Q: The target is an outer membrane protein beta-barrel domain-containing protein from Burkholderiales.

Target sequence: MNVRKISAVLIFLFSSACAHAEGKEFAPLDYATLGVWANTPLGVSARVGLAIPTGNDSAVTVGNEFGLYGSKQFVGYRVAAKGHGVFWGGVDLARWKTRSNPWLADGHTEYYGVEAQVIIFRAGLMFPKGDGHHPRLSLGAGFGF

Starting minibinder: NDPGSPSALMRRAKRAGLRLVIRVLEMTARDIEDAGEDDGDDRETVRSIKAYIRVFREILRTQ

Here is the predicted structure of the unmutated complex.
């Protein structure tokens, strides 16, 4: 599933939740994962997506991250979501696609891998699709829900 | 309804975070458009970003 299809599904779900919550104190943000990060390879990026509760302090997350120098798709898991999204950490399976001038990665290159977050820090392993490229680290700091 | 509860504080924090997310999305869409690359993938990315911005602004308005 590409960025367009994932984005369309999430946009449709959020739009439906907004319409359904009309006139009630229902907060669609309780089911959102959001964040702002400074990281390789994307630069400054915004994480947006759906957080599906799976336990008292856990959620499955799915969505997109859009950065100055590339985009990411993710499916992940967050733990210690104490009080609606103050997260200690979590893990993601991710697909990065870089544009021009990415930080510490090859431009116009697809990477697949994993990423972990602890409080304000994140780190990931990125494995390139295709020959002629090398695995890269994704490192960053930020905050999110 | 408990305005001093952790839930209420978190909701306010999420709204502030959402405003910041929207700002970063706007910057990102503008940067892609300004780069002048006429890649179909980039156009779809910008379209997706703008759609997210619309939805999130609506959430802020109604919440």
């Amino acid at each position: 599933m590409n960025v367009r299809k994932i984005s369309a599904v999430l946009i449709f779900l959020f739009s439906s939740a907004c319409a359904h919550a009309e006139g009630k104190e229902f907060a669609p943000l309780d089911y959102a994962t959001l964040g702002v990060w400074a990281n390789t390879p994307l630069g400054v990026s915004a994480r947006v997506g759906l957080a599906i509760p799976t336990g008292n302090d856990s959620a499955v997350t799915v969505g997109n991250e859009f950065g100055l120098y590339g985009s990411k798709q993710f499916v992940g898991y967050r733990v210690a979501a104490k009080g609606h999204g103050v997260f200690w950490g979590g893990v993601d399976l991710a697909r990065w696609k870089t544009r021009s001038n990415p930080w510490l990665a090859d431009g116009h290159t697809e990477y697949y891998g994993v990423e972990a977050q602890v409080i304000i820090f994140r780190a990931g392993l990125m494995f390139p699709k295709g020959d002629g490229h090398h695995p890269r680290l994704s490192l960053g700091a930020g905050f999110g829900f | 309804n408990d305005p001093g509860s952790p839930s209420a504080l978190m909701r306010r924090a999420k709204r502030a975070g959402l405003r910041l997310v929207i700002r970063v999305l706007e910057m990102t869409a503008r940067d892609i458009e300004d780069a002048g690359e006429d890649d179909g993938d980039d156009r779809e990315t910008v379209r997706s970003i703008k759609a997210y911005i619309r939805v999130f602004r609506e959430i802020l308005r109604t919440q």

A: All structures and binding outcomes here are predictions, with no measurements behind them.

Q: In the binder's second helix, E58 rests against target C18. Would you expect E58Q to loosen the binder's hold?

A: No, the predicted hold is about the same, so the starting design remains the incumbent. Q58 has no lasting target contact, and binder E44 loses its salt bridge to target R4, suggesting neither interaction is essential.

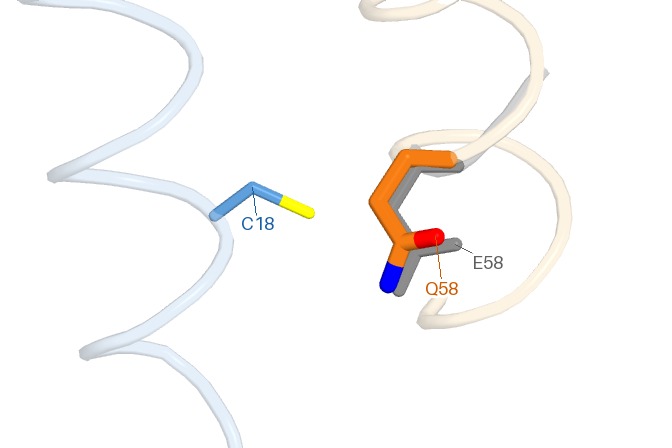
E58Q beside target C18, with the old side chain gray, the new one orange and target residues blue. Each close-up shows one of several predicted models, with close polar atoms joined by dashes; the text counts only contacts that most of the models share.

Q: Binder D41, in the same helix, forms a salt bridge with target K97. Is binding diminished with D41E?

A: No, predicted binding is similar. The longer glutamate pairs with both R95 and K97 of the target, but exposed salt bridges often add little. D41 stays.

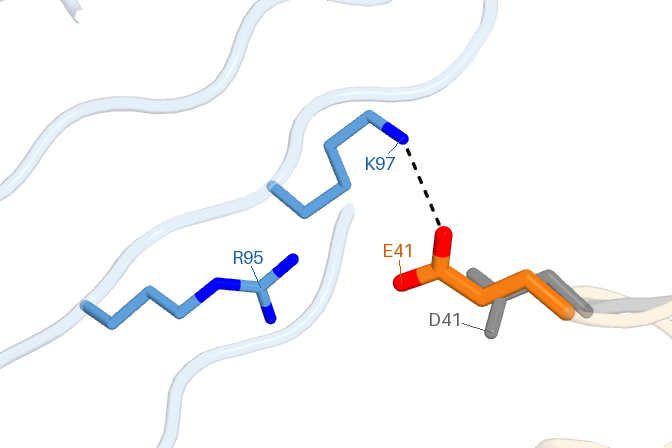
D41E with target R95 and K97.

Q: M10, in the binder's first helix, lies against target V86. Could M10T weaken the interaction?

A: Unlikely; it is expected to stay similar. Threonine only grazes target G85, so methionine's packing seems dispensable. The replacement is not kept.

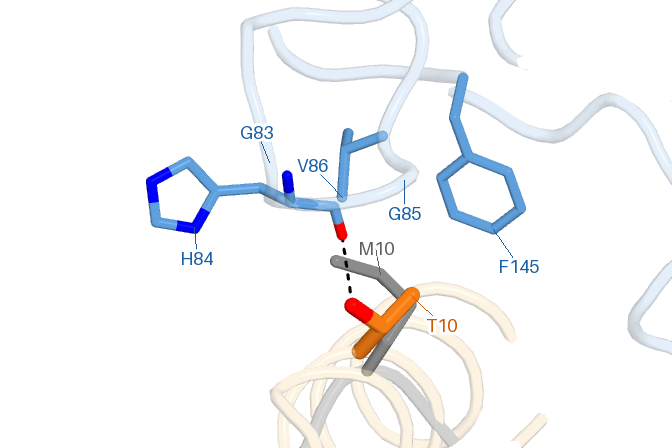
M10T near target G85, V86 and F145.

Q: Nearby, binder R15 brushes target L29. Is R15V a stronger binder than the incumbent?

A: No, it is modelled as equivalent and set aside. Valine makes no stable target contact, and binder Q63 leaves target P28, both apparently minor losses.

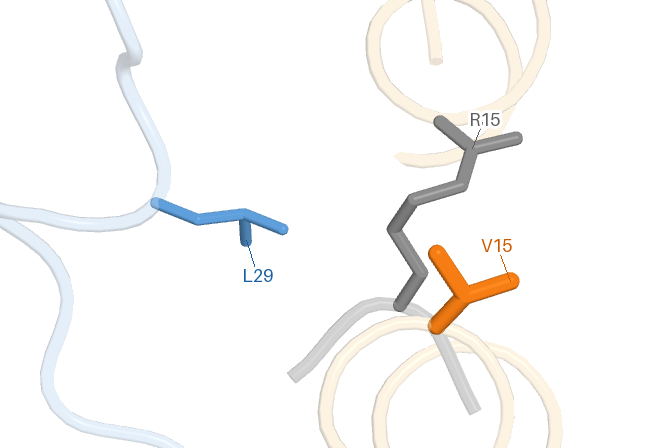
R15V beside target L29.

Q: Q63 sits in the binder's terminal loop, against target P28. Would Q63N loosen the hold?

A: No, the computed hold is about the same. Binder N63 and I59 meet target F26, and binder M27 reaches target L68. However, binder L18 leaves target L34, and binder R47 approaches the like-charged target R4. These shifts may cancel, and Q63 stays.

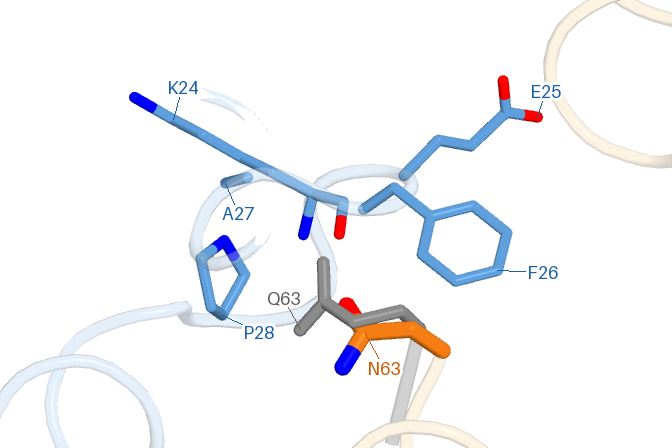
Q63N with target F26, A27 and P28.

Q: In the second helix, binder V55 touches target F14. Is binding diminished with V55I?

A: No, it is predicted to stay level. Isoleucine reaches target I11 as well as F14, but extra nonpolar contact here seems to offer little. The incumbent stands.

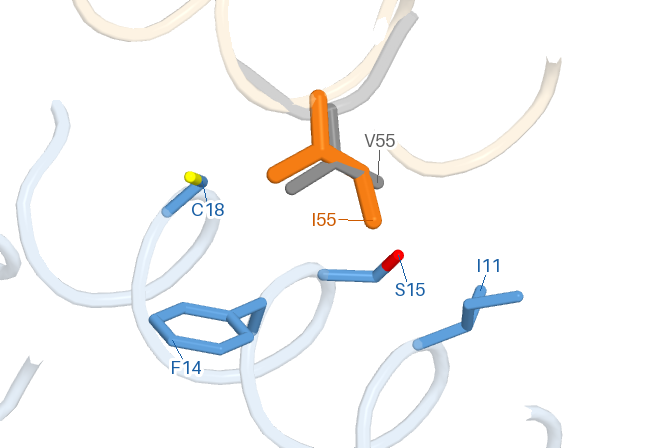
V55I near target I11 and F14.

Q: Binder A13, in the first helix, grazes target F145. Could A13K weaken the interaction?

A: Unlikely; the prediction hardly moves. Lysine finds no steady partner, and alanine's contact was probably too faint to matter. A13 stays.

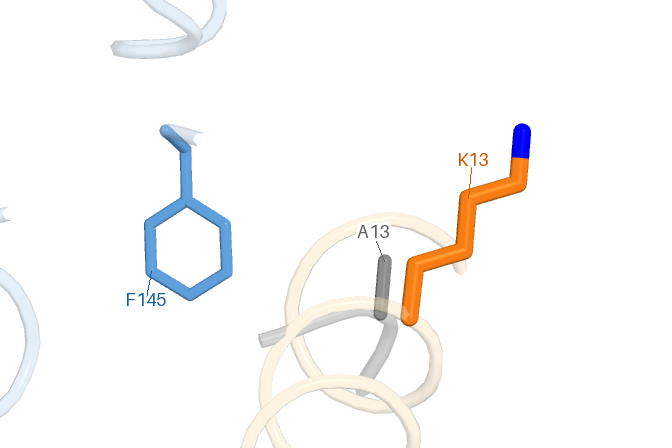
A13K beside target F145.

Q: Midway along that helix, binder V21 sits against target strand residues L34 and G35. Is V21Y stronger than the incumbent?

A: No, it is predicted to be far weaker and is rejected. The binder can no longer be placed reliably, so its contacts cannot be read. Plausibly, tyrosine's ring is too large for a spot where the helix lies close to the strand.

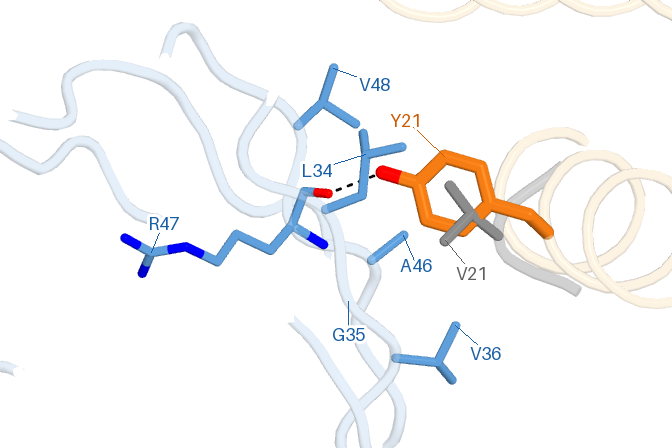
V21Y among target L34, G35, V36, A46 and V48.

Q: Back at binder V55, against target F14, would you expect V55S to loosen the hold?

A: No, the modelled hold is essentially unchanged, although serine only skims target S15. Since both larger nonpolar and smaller polar side chains are tolerated, this position probably contributes little. Valine remains.

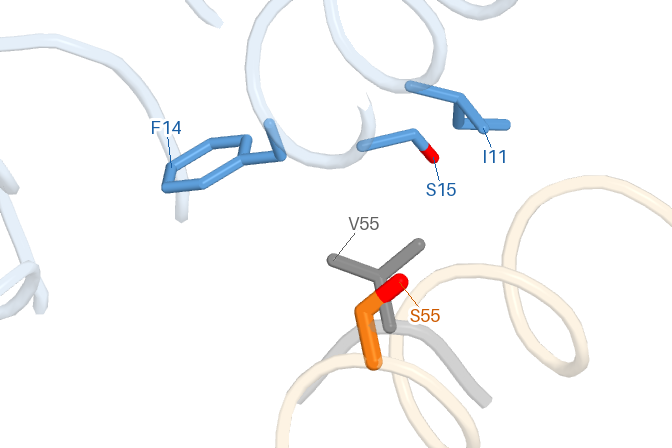
V55S with target I11, F14 and S15.

Q: Binder E44, in the second helix, lies against target R4 and forms a salt bridge with it. Is binding diminished with E44A?

A: No, it is predicted to be undiminished. Alanine still touches R4, and binder M27 picks up target L68. The salt bridge again looks optional, but the replacement is not adopted.

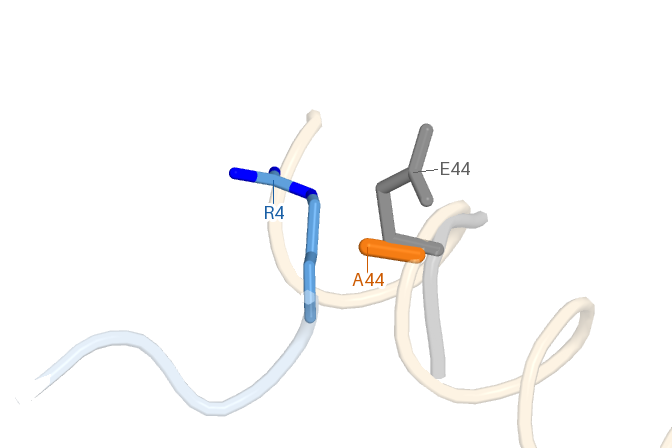
E44A beside target R4.

Q: The binder's loop residue E37 lightly contacts target H108. Could E37Y weaken the interaction?

A: Unlikely; it is expected to stay similar. Tyrosine seems to find no surface to settle on, and binder Q63 slips off target P28. E37 stays.

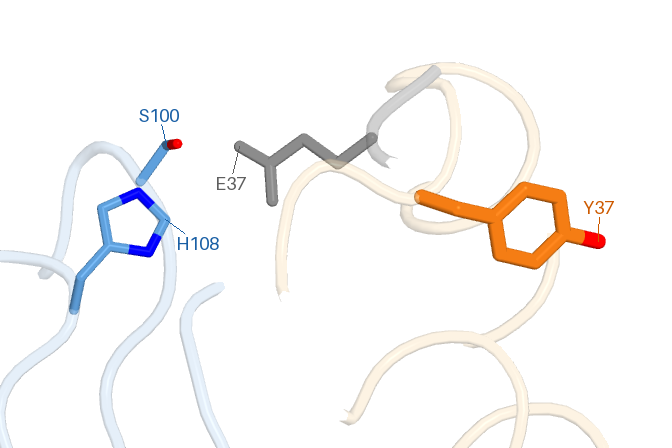
E37Y near target S100 and H108.

Q: N1, at the binder's tip, has no steady target partner. Is N1P a stronger binder?

A: No, it is computed to be equivalent, probably because proline also stays clear of the target. Binder M27 gains contact with target L68, but the incumbent stands.

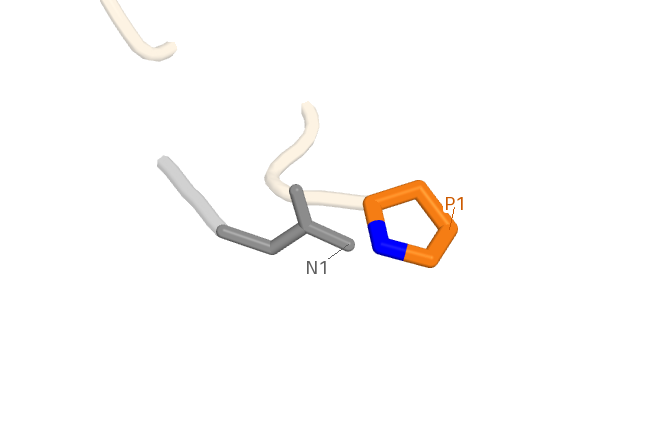
N1P, with the old binder laid onto the new pose and no target residue close enough to draw.

Q: Binder Y52, in the second helix, contacts target L10, I11, V48 and F66 and hydrogen-bonds to target N64. Would Y52I loosen the hold?

A: Yes, the predicted hold loosens, so tyrosine stays. Isoleucine retains only target V48 and F66. Binder L18 also leaves target L34, and binder E44 loses its packing and salt bridge with target R4. Tyrosine probably helps by spanning the target's helix and strands, though this trial cannot separate the ring's role from the hydroxyl's.

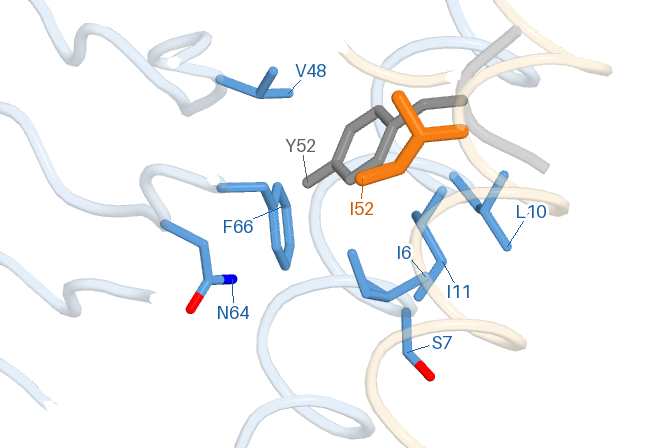
Y52I among target L10, I11, V48, N64 and F66.

Q: Binder T28, in the first helix, rests on target F66 and G67. Is binding diminished with T28I?

A: No, predicted binding is enhanced, and this variant becomes the incumbent. Isoleucine keeps those contacts and adds target S45 and L68. Binder M27 meets target V44 and L68, and binder Q63 hydrogen-bonds to the backbone of target L29, while binder V24 leaves target V44 and S45. A larger side chain with no hydroxyl to bury likely suits this mostly nonpolar patch.

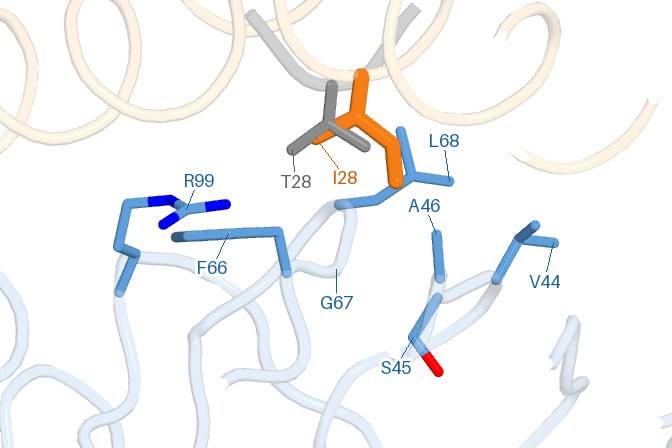
T28I with target S45, F66, G67 and L68.

Q: With I28 in place, binder T62 ends the second helix without a stable target contact. Could T62Q weaken the interaction?

A: Unlikely; it is modelled as similar. Glutamine lies against target C18 and hydrogen-bonds to its backbone. Meanwhile, binder Q63 loses its hydrogen bond to target L29, and binder M10 and Y52 lose target V86 and S7, respectively. The trade may be even, and T62 stays.

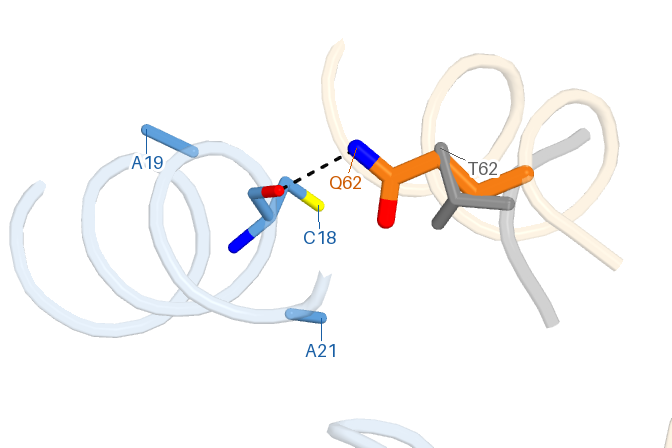
T62Q near target C18, A19 and A21.

Q: Binder S48, midway along that helix, skims target S7, I11 and F66. Is S48A stronger than the incumbent?

A: No, the prediction is equivalent. Alanine makes the same light contacts, suggesting the hydroxyl matters little. Serine remains.

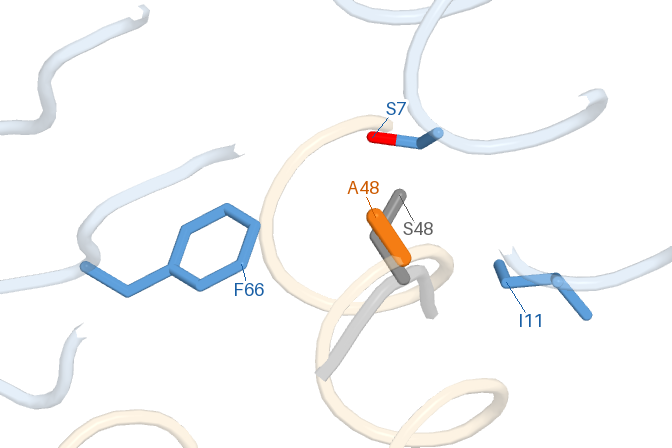
S48A with target S7, I11 and F66.

Q: Binder G17, in the first helix, has no lasting target contact. Would you expect G17F to loosen the hold?

A: No, it is predicted to tighten it, and G17F joins T28I in the incumbent. The ring lies across target L34, G35, V36, F143, G144 and F145, while binder M10 leaves target V86. The target's glycines probably leave a hollow between nonpolar side chains that phenylalanine fills. Replacing the binder's glycine may also steady the helix.

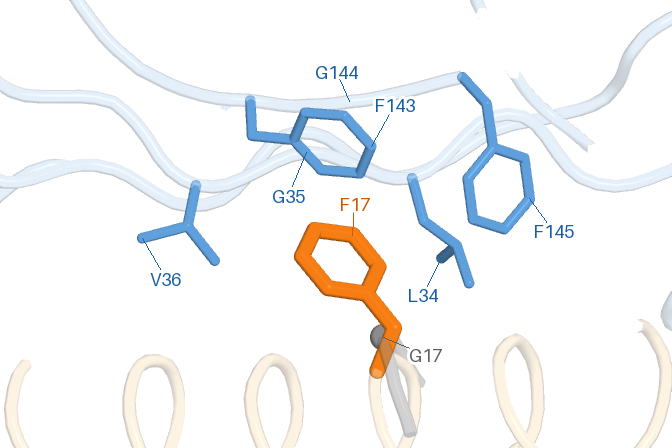
G17F among target L34, G35, V36, F143, G144 and F145.

Q: In this incumbent, binder S48 rests against target F66. Is binding diminished with S48A now?

A: No, computed binding is again similar. Alanine keeps that contact, and binder R61 gains a salt bridge with target E22. Either small side chain seems adequate, and S48 stays.

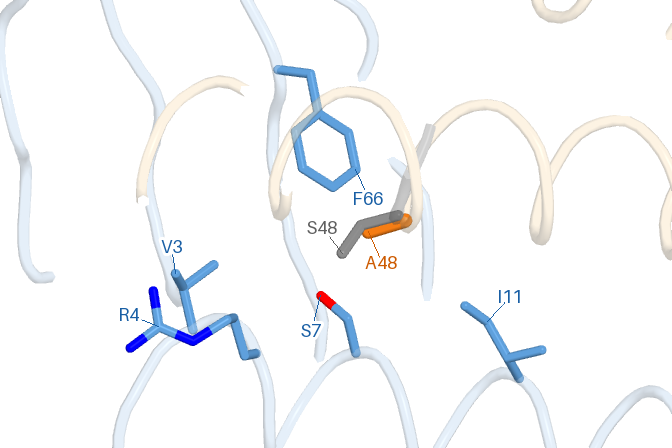
S48A near target R4, S7, I11 and F66.

Q: A helical turn away, binder T45 also touches target F66. Could T45N weaken the interaction?

A: Unlikely; it is expected to stay similar. Asparagine preserves the contact, which may explain the tolerance. Binder D42 gains packing and a salt bridge with target R99 to no evident benefit, so T45 stays.

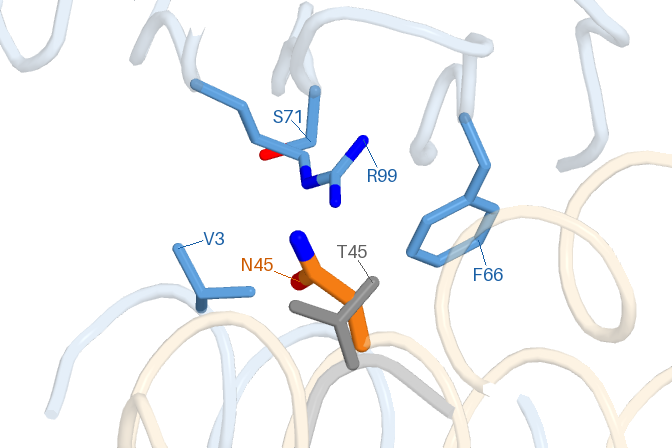
T45N with target V3, F66, S71 and R99.

Q: Which design is best overall?

A: The one carrying T28I and G17F. It is predicted to bind far better than the start, and its interface is modelled with confidence.

Final sequence: NDPGSPSALMRRAKRAFLRLVIRVLEMIARDIEDAGEDDGDDRETVRSIKAYIRVFREILRTQ

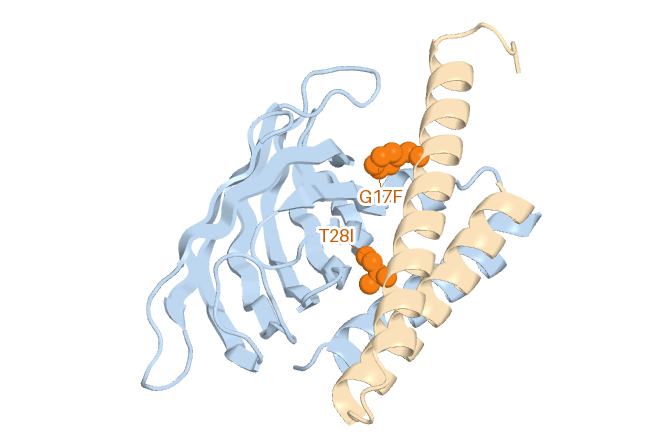
The whole final complex, with the target pale blue, the binder pale orange and the changed binder side chains, F17 and I28, as orange spheres.

Q: What does this target want from a binder?

A: The predictions favor nonpolar side chains sized to fit its strands. On the binder's first helix, that means phenylalanine at 17, over target G35 and G144, and isoleucine at 28, beside target F66, G67 and L68. Between them, they favor keeping the compact valine at binder position 21. On the second helix, they favor tyrosine at 52, which combines broad packing with a hydrogen bond to target N64. Binder L18, L20, V24, L25, I49 and F56 extend the modelled nonpolar face, though no trial tests them.

The predictions argue against a bulky ring at binder position 21 and against trading Y52 for a shorter aliphatic residue. They show little reward for extra salt bridges or for the replacements tried in the loops and at the edges. The predicted gains come from filling open space over the target's strands without crowding places that already fit.